# Designing a nanobody against a KTSC domain

A histidine on a short helix sat at the heart of this site, flanked by basic and hydrophobic side chains. It belonged to a KTSC domain-containing protein from Actinomycetota. All structures and outcomes here were computed from models of the interface, and none was measured.

Target sequence: MIDVRMVPVASSNLAEVGYEGGNLYVRFRSGGLYVYSGVPPATHAALMGAASKGSYLHRFVKLFHPCRRVG

Starting nanobody: QVQLQESGGGLVQPGGSLTLSCAASGYVDDIVAVGWFRQAPGKENEGVAAIDAKTGDTTYADSVKGRFTISRDNAKDTVYLRMNSLKPEDTAIYYCASDTDYGRPGDSFEYWGQGTQVTVSS

Here is the predicted structure of the unmutated complex.
Amino acid sequence: MIDVRMVPVASSNLAEVGYEGGNLYVRFRSGGLYVYSGVPPATHAALMGAASKGSYLHRFVKLFHPCRRVG
Amino acid sequence: QVQLQESGGGLVQPGGSLTLSCAASGYVDDIVAVGWFRQAPGKENEGVAAIDAKTGDTTYADSVKGRFTISRDNAKDTVYLRMNSLKPEDTAIYYCASDTDYGRPGDSFEYWGQGTQVTVSS
């Protein structure tokens, strides 16, 4: 069980997002919990404010940050 | 479902320019994102630039901002990476990649080209 606070988000693609210490946690609606490393706080804030979180994730998170599946 | 083919790599002197092309075929209307990645010898794969295929919005790695431009020609189903002011550290195999689903998890794009070599050397 991870201990980072996950926040439900309005997105057809993402269910929940959490952030702590440069690690961006994303629970996808398709299933699975992933952690992207090295993510600046500004990127997390921009993701949470994005009109399309799936598009933002691809352009700013998936492009630049490695991830691992944790759940 | 989607096939990608890169072209335009080569040998260039420092300060020179190249334009890479990524031609897409198959179910190209499903593409939502296209990215360029590169892998230098002994290094991990890194993202260089991306374009949202629906909105045209672009993103660049800090190391290439102001030097590289990603663009898309919808009539040709082709994405370009124009590279100016090339440096030896830009030497790498460049790959284009695409996704057809904004909700695809992970850090790996769904479809990948075979790669094109860019070498910046005097």

Numbering runs sequentially along each chain, without an antibody scheme. The nanobody's CDR1, CDR2 and framework met the target helix carrying that histidine, His58, while CDR3 also reached the neighbouring strands. Each design was built on and compared with the best so far, called the working design.

Design 1. D52N and F109L changed the binder's Asp52 in CDR2, which hydrogen-bonded to target Ser55, and Phe109 in CDR3, which rested on target Lys62. Predicted binding showed a large loss. No reliable pose emerged, and the cost could not be divided between the swaps.

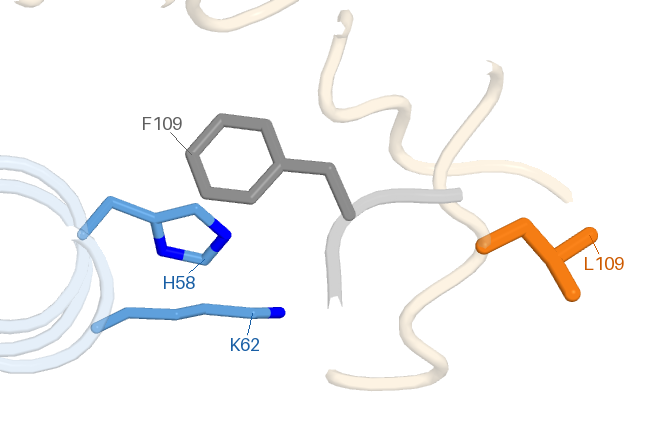
F109L, overlaid on the earlier pose near target His58 and Lys62, with the old side chain gray, the new one orange and target residues blue. The close-ups each come from a single predicted structure, whose polar contacts are dashed; a bond that most other predictions lack is treated as absent in the text.

Design 2. G106I replaced a CDR3 glycine whose backbone hydrogen-bonded to target Tyr36. The predicted outcome was a loss of affinity. The new contacts were uncertain, but the loop may have needed glycine's small size or backbone freedom.

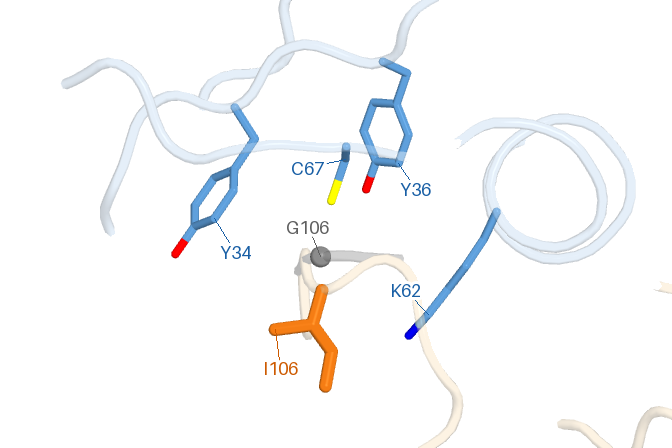
G106I beside target Tyr34, Tyr36, Lys62 and Cys67.

Design 3. D52T and T59E altered CDR2, where Asp52 bonded to target Ser55, and Thr59 bonded to the backbone of target Arg59 while touching Arg59, Phe60 and Phe64. In modelled binding, the pair was a step backward. The pose was unresolved, though a carboxylate might have been costly beside those aromatic rings.

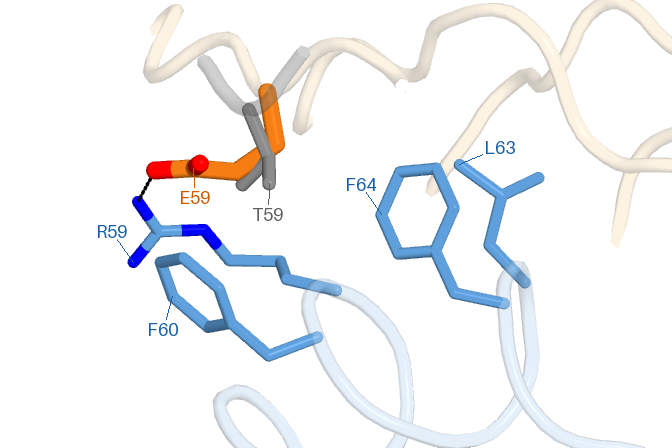
T59E near target Arg59, Phe60, Leu63 and Phe64.

Design 4. D52Y and P105R replaced the binder's partner for target Ser55 and a CDR3 proline lying against target Phe28 and Tyr34. Binding was predicted to weaken. No dependable placement was found, so crowding by either larger side chain remained a guess.

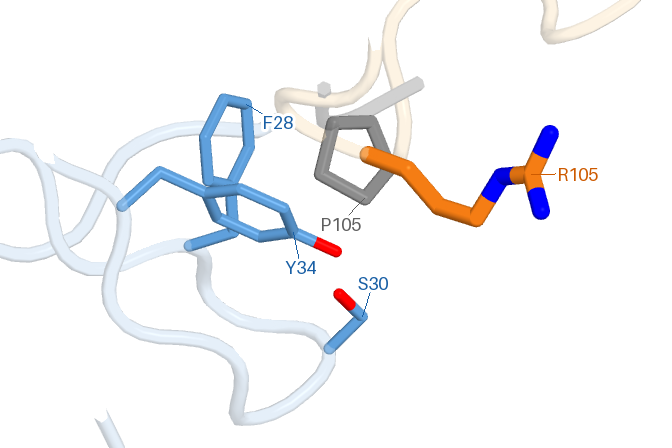
P105R near target Phe28, Ser30 and Tyr34.

Design 5. D107N and S108E changed CDR3, where Asp107 touched target Pro66 and Cys67 and bonded to the latter's backbone, and Ser108 grazed target Lys62. The variant was expected to associate about as readily as the working design and was not kept. Asn107 touched target Lys62 and Cys67 and bonded to the His65 backbone, while Glu108 stayed peripheral. Binder Phe109 gained contact with target His58 as binder Tyr102 lost its bond there, so the changes may have cancelled.

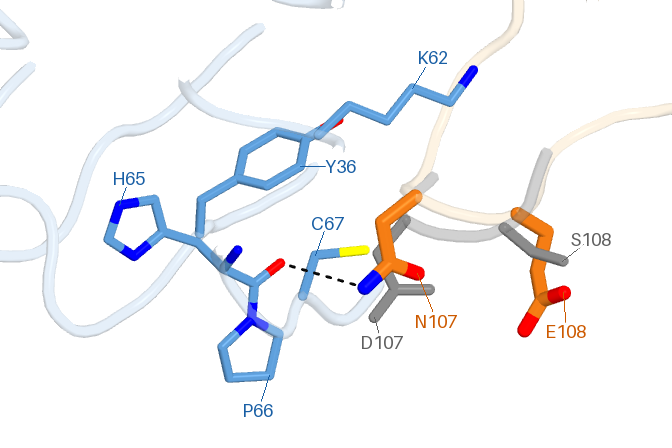
D107N and S108E with target Lys62, His65, Pro66 and Cys67.

Design 6. S108N alone replaced the binder serine that brushed target Lys62. Computed binding came out roughly level, and the working design stood. Asparagine made equally little contact, which probably explained the tolerance.

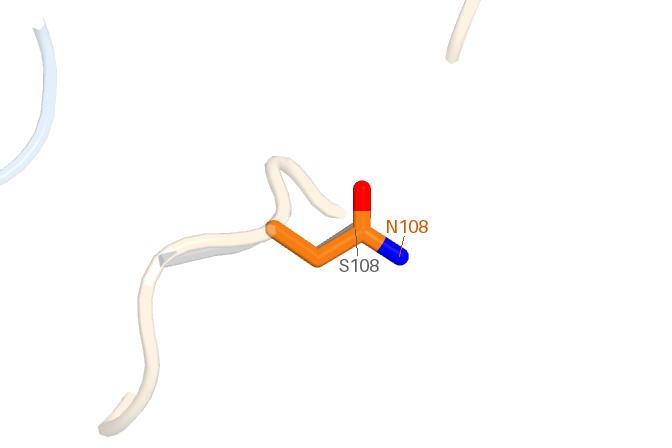
S108N, with no target residue near enough to draw.

Design 7. D107Y and F109L removed the binder's aspartate beside target Pro66 and Cys67 and its ring against target Lys62. The prediction was reduced affinity. Without a trustworthy pose, the contacts offered no explanation.

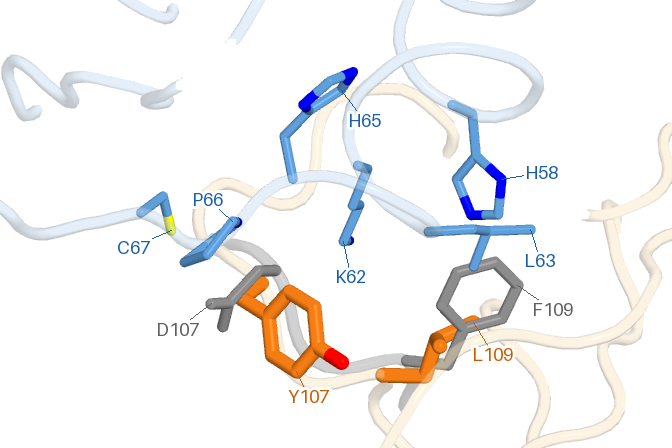
D107Y and F109L around target His58, Lys62, Pro66 and Cys67.

Design 8. A33I enlarged a CDR1 alanine that touched target His58. In predicted binding this was an improvement, and it became the working design. Ile33 met the same histidine, and its branched hydrocarbon probably filled the space there more fully.

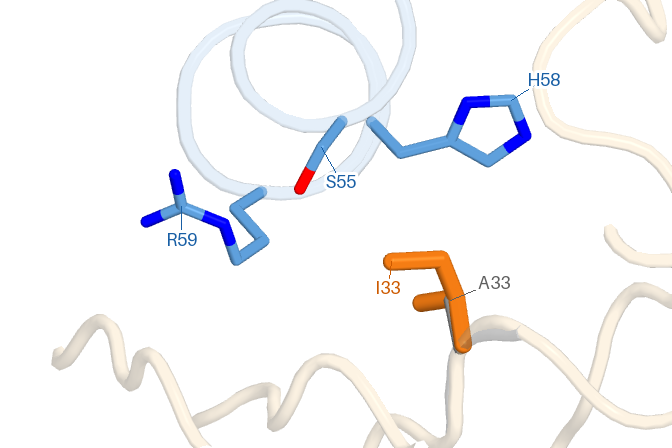
A33I beside target Ser55, His58 and Arg59.

Design 9. T55S and T59N changed CDR2, where Thr55 had no lasting target contact and Thr59 bonded to target Arg59 while touching Arg59, Phe60 and Phe64. Modelled binding improved, and both swaps were carried forward. Binder Ser55 remained uninvolved, while Asn59 bonded to the target Arg59 backbone and touched Arg59 and Phe60. A new backbone hydrogen bond from binder Thr58 to that arginine may have helped, though neither swap was tested alone.

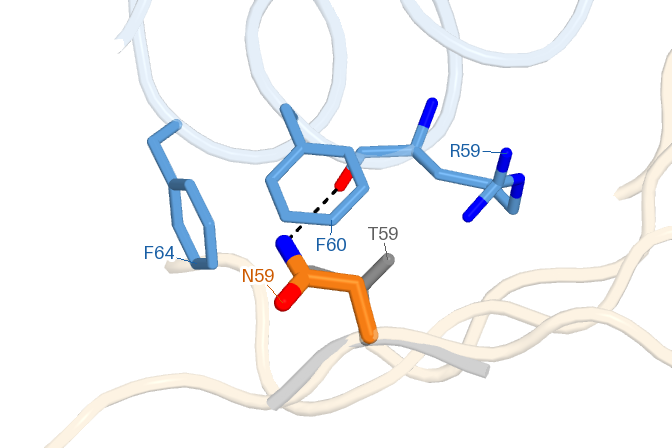
T59N with target Arg59, Phe60 and Phe64.

Design 10. N59I and G106I replaced the binder's asparagine at target Arg59 and Phe60 and its glycine bonded to target Tyr36. The variant was expected to associate far less readily. Its pose was uncertain. G106I had already fared poorly alone, and losing the polar side chain at binder position 59 plausibly added to the cost.

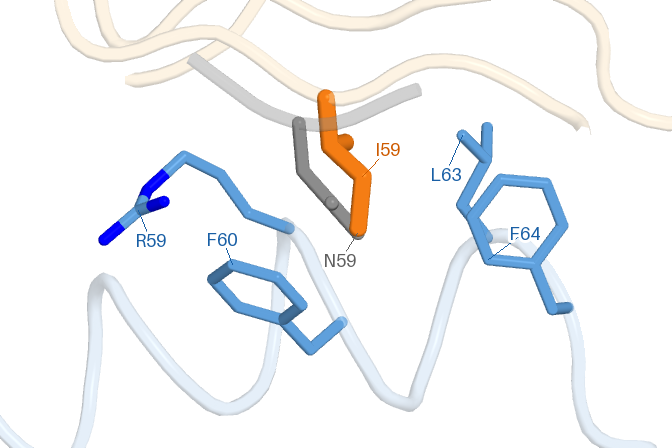
N59I near target Arg59, Phe60, Leu63 and Phe64.

Design 11. Y102H and P105R altered CDR3, where Tyr102 covered target Gly54 and Ser55 and bonded through its backbone to His58, and Pro105 met target Phe28 and Tyr34. Predicted binding fell steeply. His102 held no steady contact, and Arg105 left the aromatic pair, bonding through its backbone to target Lys62. Binder Thr58 and Arg104 lost their backbone bonds, suggesting a wider rearrangement that new contacts elsewhere did not repay.

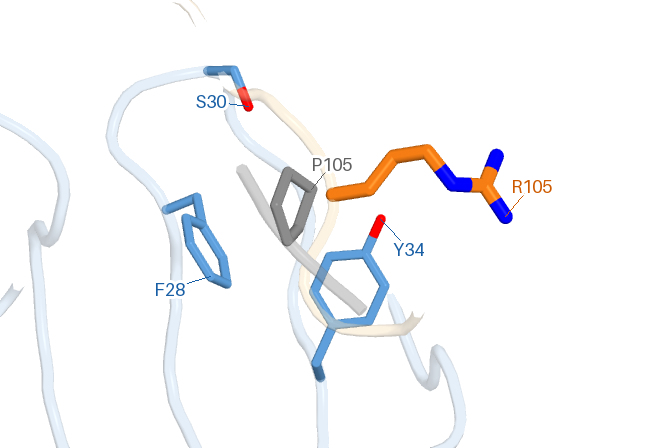
P105R beside target Phe28, Ser30 and Tyr34.

Design 12. D57P and N59S changed CDR2 residues that both leaned on target Arg59, with Asn59 also bonding to its backbone and touching target Phe60. The computed outcome was a gain of affinity, and both swaps entered the working design. Pro57 and Ser59 kept the same contacts, leaving the gain unexplained. Proline may have steadied the loop, or serine may have fitted more easily.

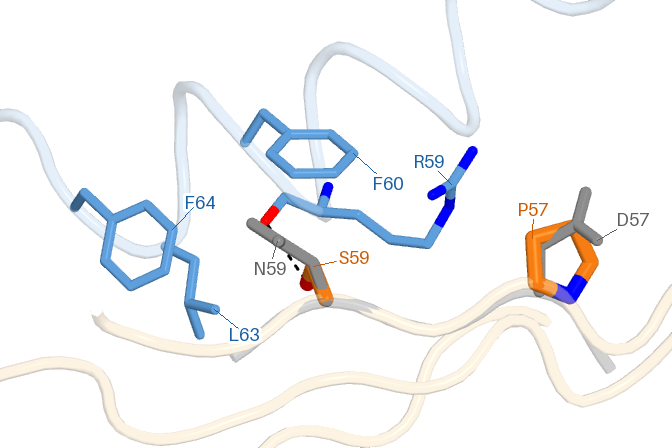
D57P and N59S with target Arg59, Phe60, Leu63 and Phe64.

Design 13. Y102H and D107L replaced the binder's tyrosine at target Gly54, Ser55 and His58 and its aspartate at target Pro66 and Cys67. For modelled binding, this was a setback. His102 stayed against the helix and bonded to target His58, but Leu107 only skimmed target Lys62 and Cys67. The bond to the Cys67 backbone vanished, as did one that binder Ser108 had by then formed with Lys62, which probably loosened CDR3.

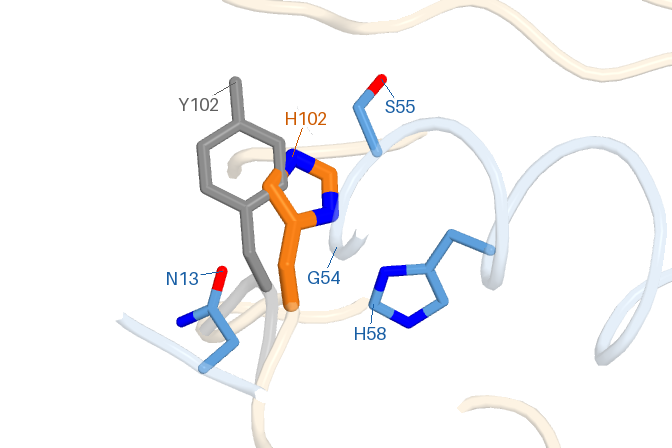
Y102H near target Asn13, Gly54, Ser55 and His58.

Design 14. P57V and G106W changed the binder's proline against target Arg59 and its glycine bonded to target Tyr36. Binding was predicted to weaken greatly. Val57 still touched the arginine, while Trp106 lay against target Tyr34 and Cys67 and made a backbone bond to Lys62. Binder Pro105 took over the Tyr36 bond and binder Ser108 lost its Lys62 bond, suggesting a displaced loop.

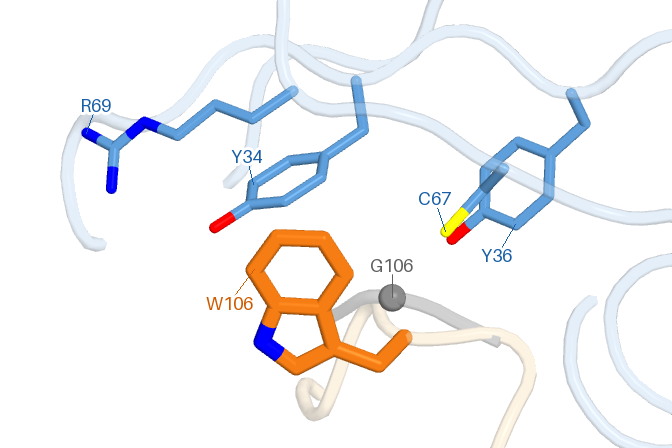
G106W among target Tyr34, Tyr36, Cys67 and Arg69.

Design 15. G106W alone replaced the binder glycine at target Tyr36. The variant was expected to associate less readily than the working design. Trp106 reached target Tyr34, Cys67 and Arg69, but the backbone bonds shifted as before, and binder Asp107 lost its bond to Cys67. Extra packing apparently could not offset the disturbance. The milder loss suggested that P57V had also hurt the previous design.

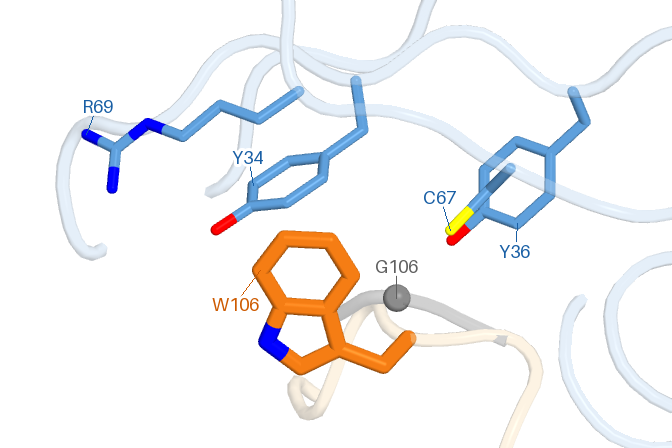
G106W alone, with target Tyr34, Tyr36, Cys67 and Arg69.

Design 16. S59R and S108N replaced binder Ser59, which bonded to the target Arg59 backbone and touched Arg59 and Phe60, and binder Ser108, whose backbone bonded to target Lys62. Computed binding showed a large loss. The new arginine extended its packing to target Phe64 but lacked the hydrogen bond, and Asn108 merely brushed Lys62. Lost bonds and neighbouring positive charges were plausible causes, although S108N had been tolerated on an earlier background.

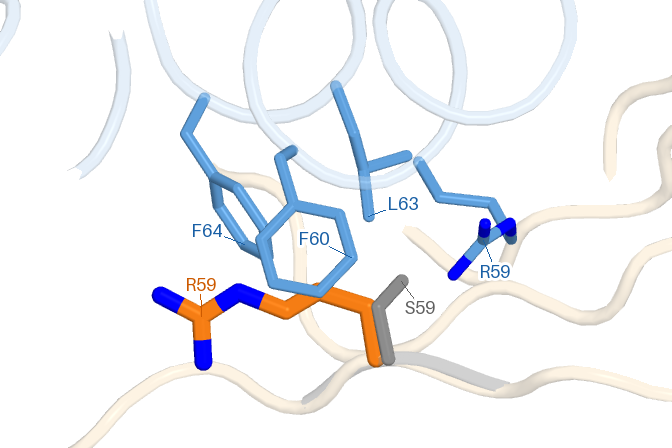
S59R beside target Arg59, Phe60, Leu63 and Phe64.

Design 12 was the best overall, with predicted binding far better than at the start. Its net swaps were A33I, T55S, D57P and T59S.

Final sequence: QVQLQESGGGLVQPGGSLTLSCAASGYVDDIVIVGWFRQAPGKENEGVAAIDAKSGPTSYADSVKGRFTISRDNAKDTVYLRMNSLKPEDTAIYYCASDTDYGRPGDSFEYWGQGTQVTVSS

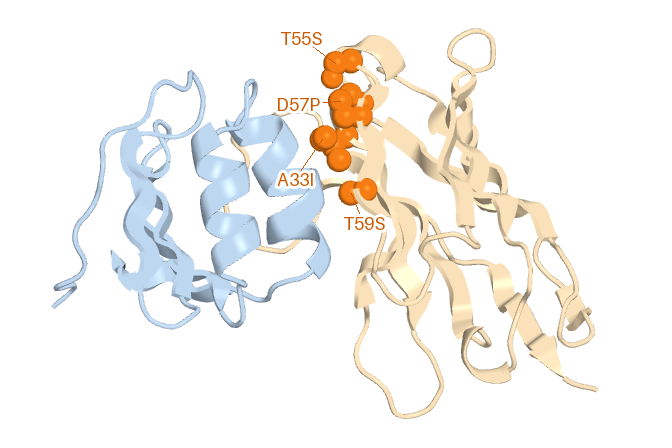
The final complex, with the target pale blue, the binder pale orange and side chains differing from the start as orange spheres.

Along the target helix, the predictions favored isoleucine at binder position 33 against His58, the only gain traced to a single swap. Beside target Arg59 and Phe60, they favored binder Pro57 together with a small hydrogen-bonding residue at 59. Designs with glutamate, isoleucine or arginine at 59 fared worse, as did all that replaced binder Asp52, though each carried another swap. Binder Asp99, salt-bridged to target Lys62, and the hydrophobic contacts with target Leu63 and Phe64 from binder Phe37, Ala50 and Ala61 were present in both the starting and final models but went untested.

In CDR3, the predictions favored keeping Gly106 and, on evidence from paired swaps, aromatic Tyr102 and Phe109, compact Pro105 and a small polar residue at 107. Position 108 appeared more tolerant. The changes to avoid were bulk at 106 and swaps that gave up hydrogen bonds to the target backbone without replacing them.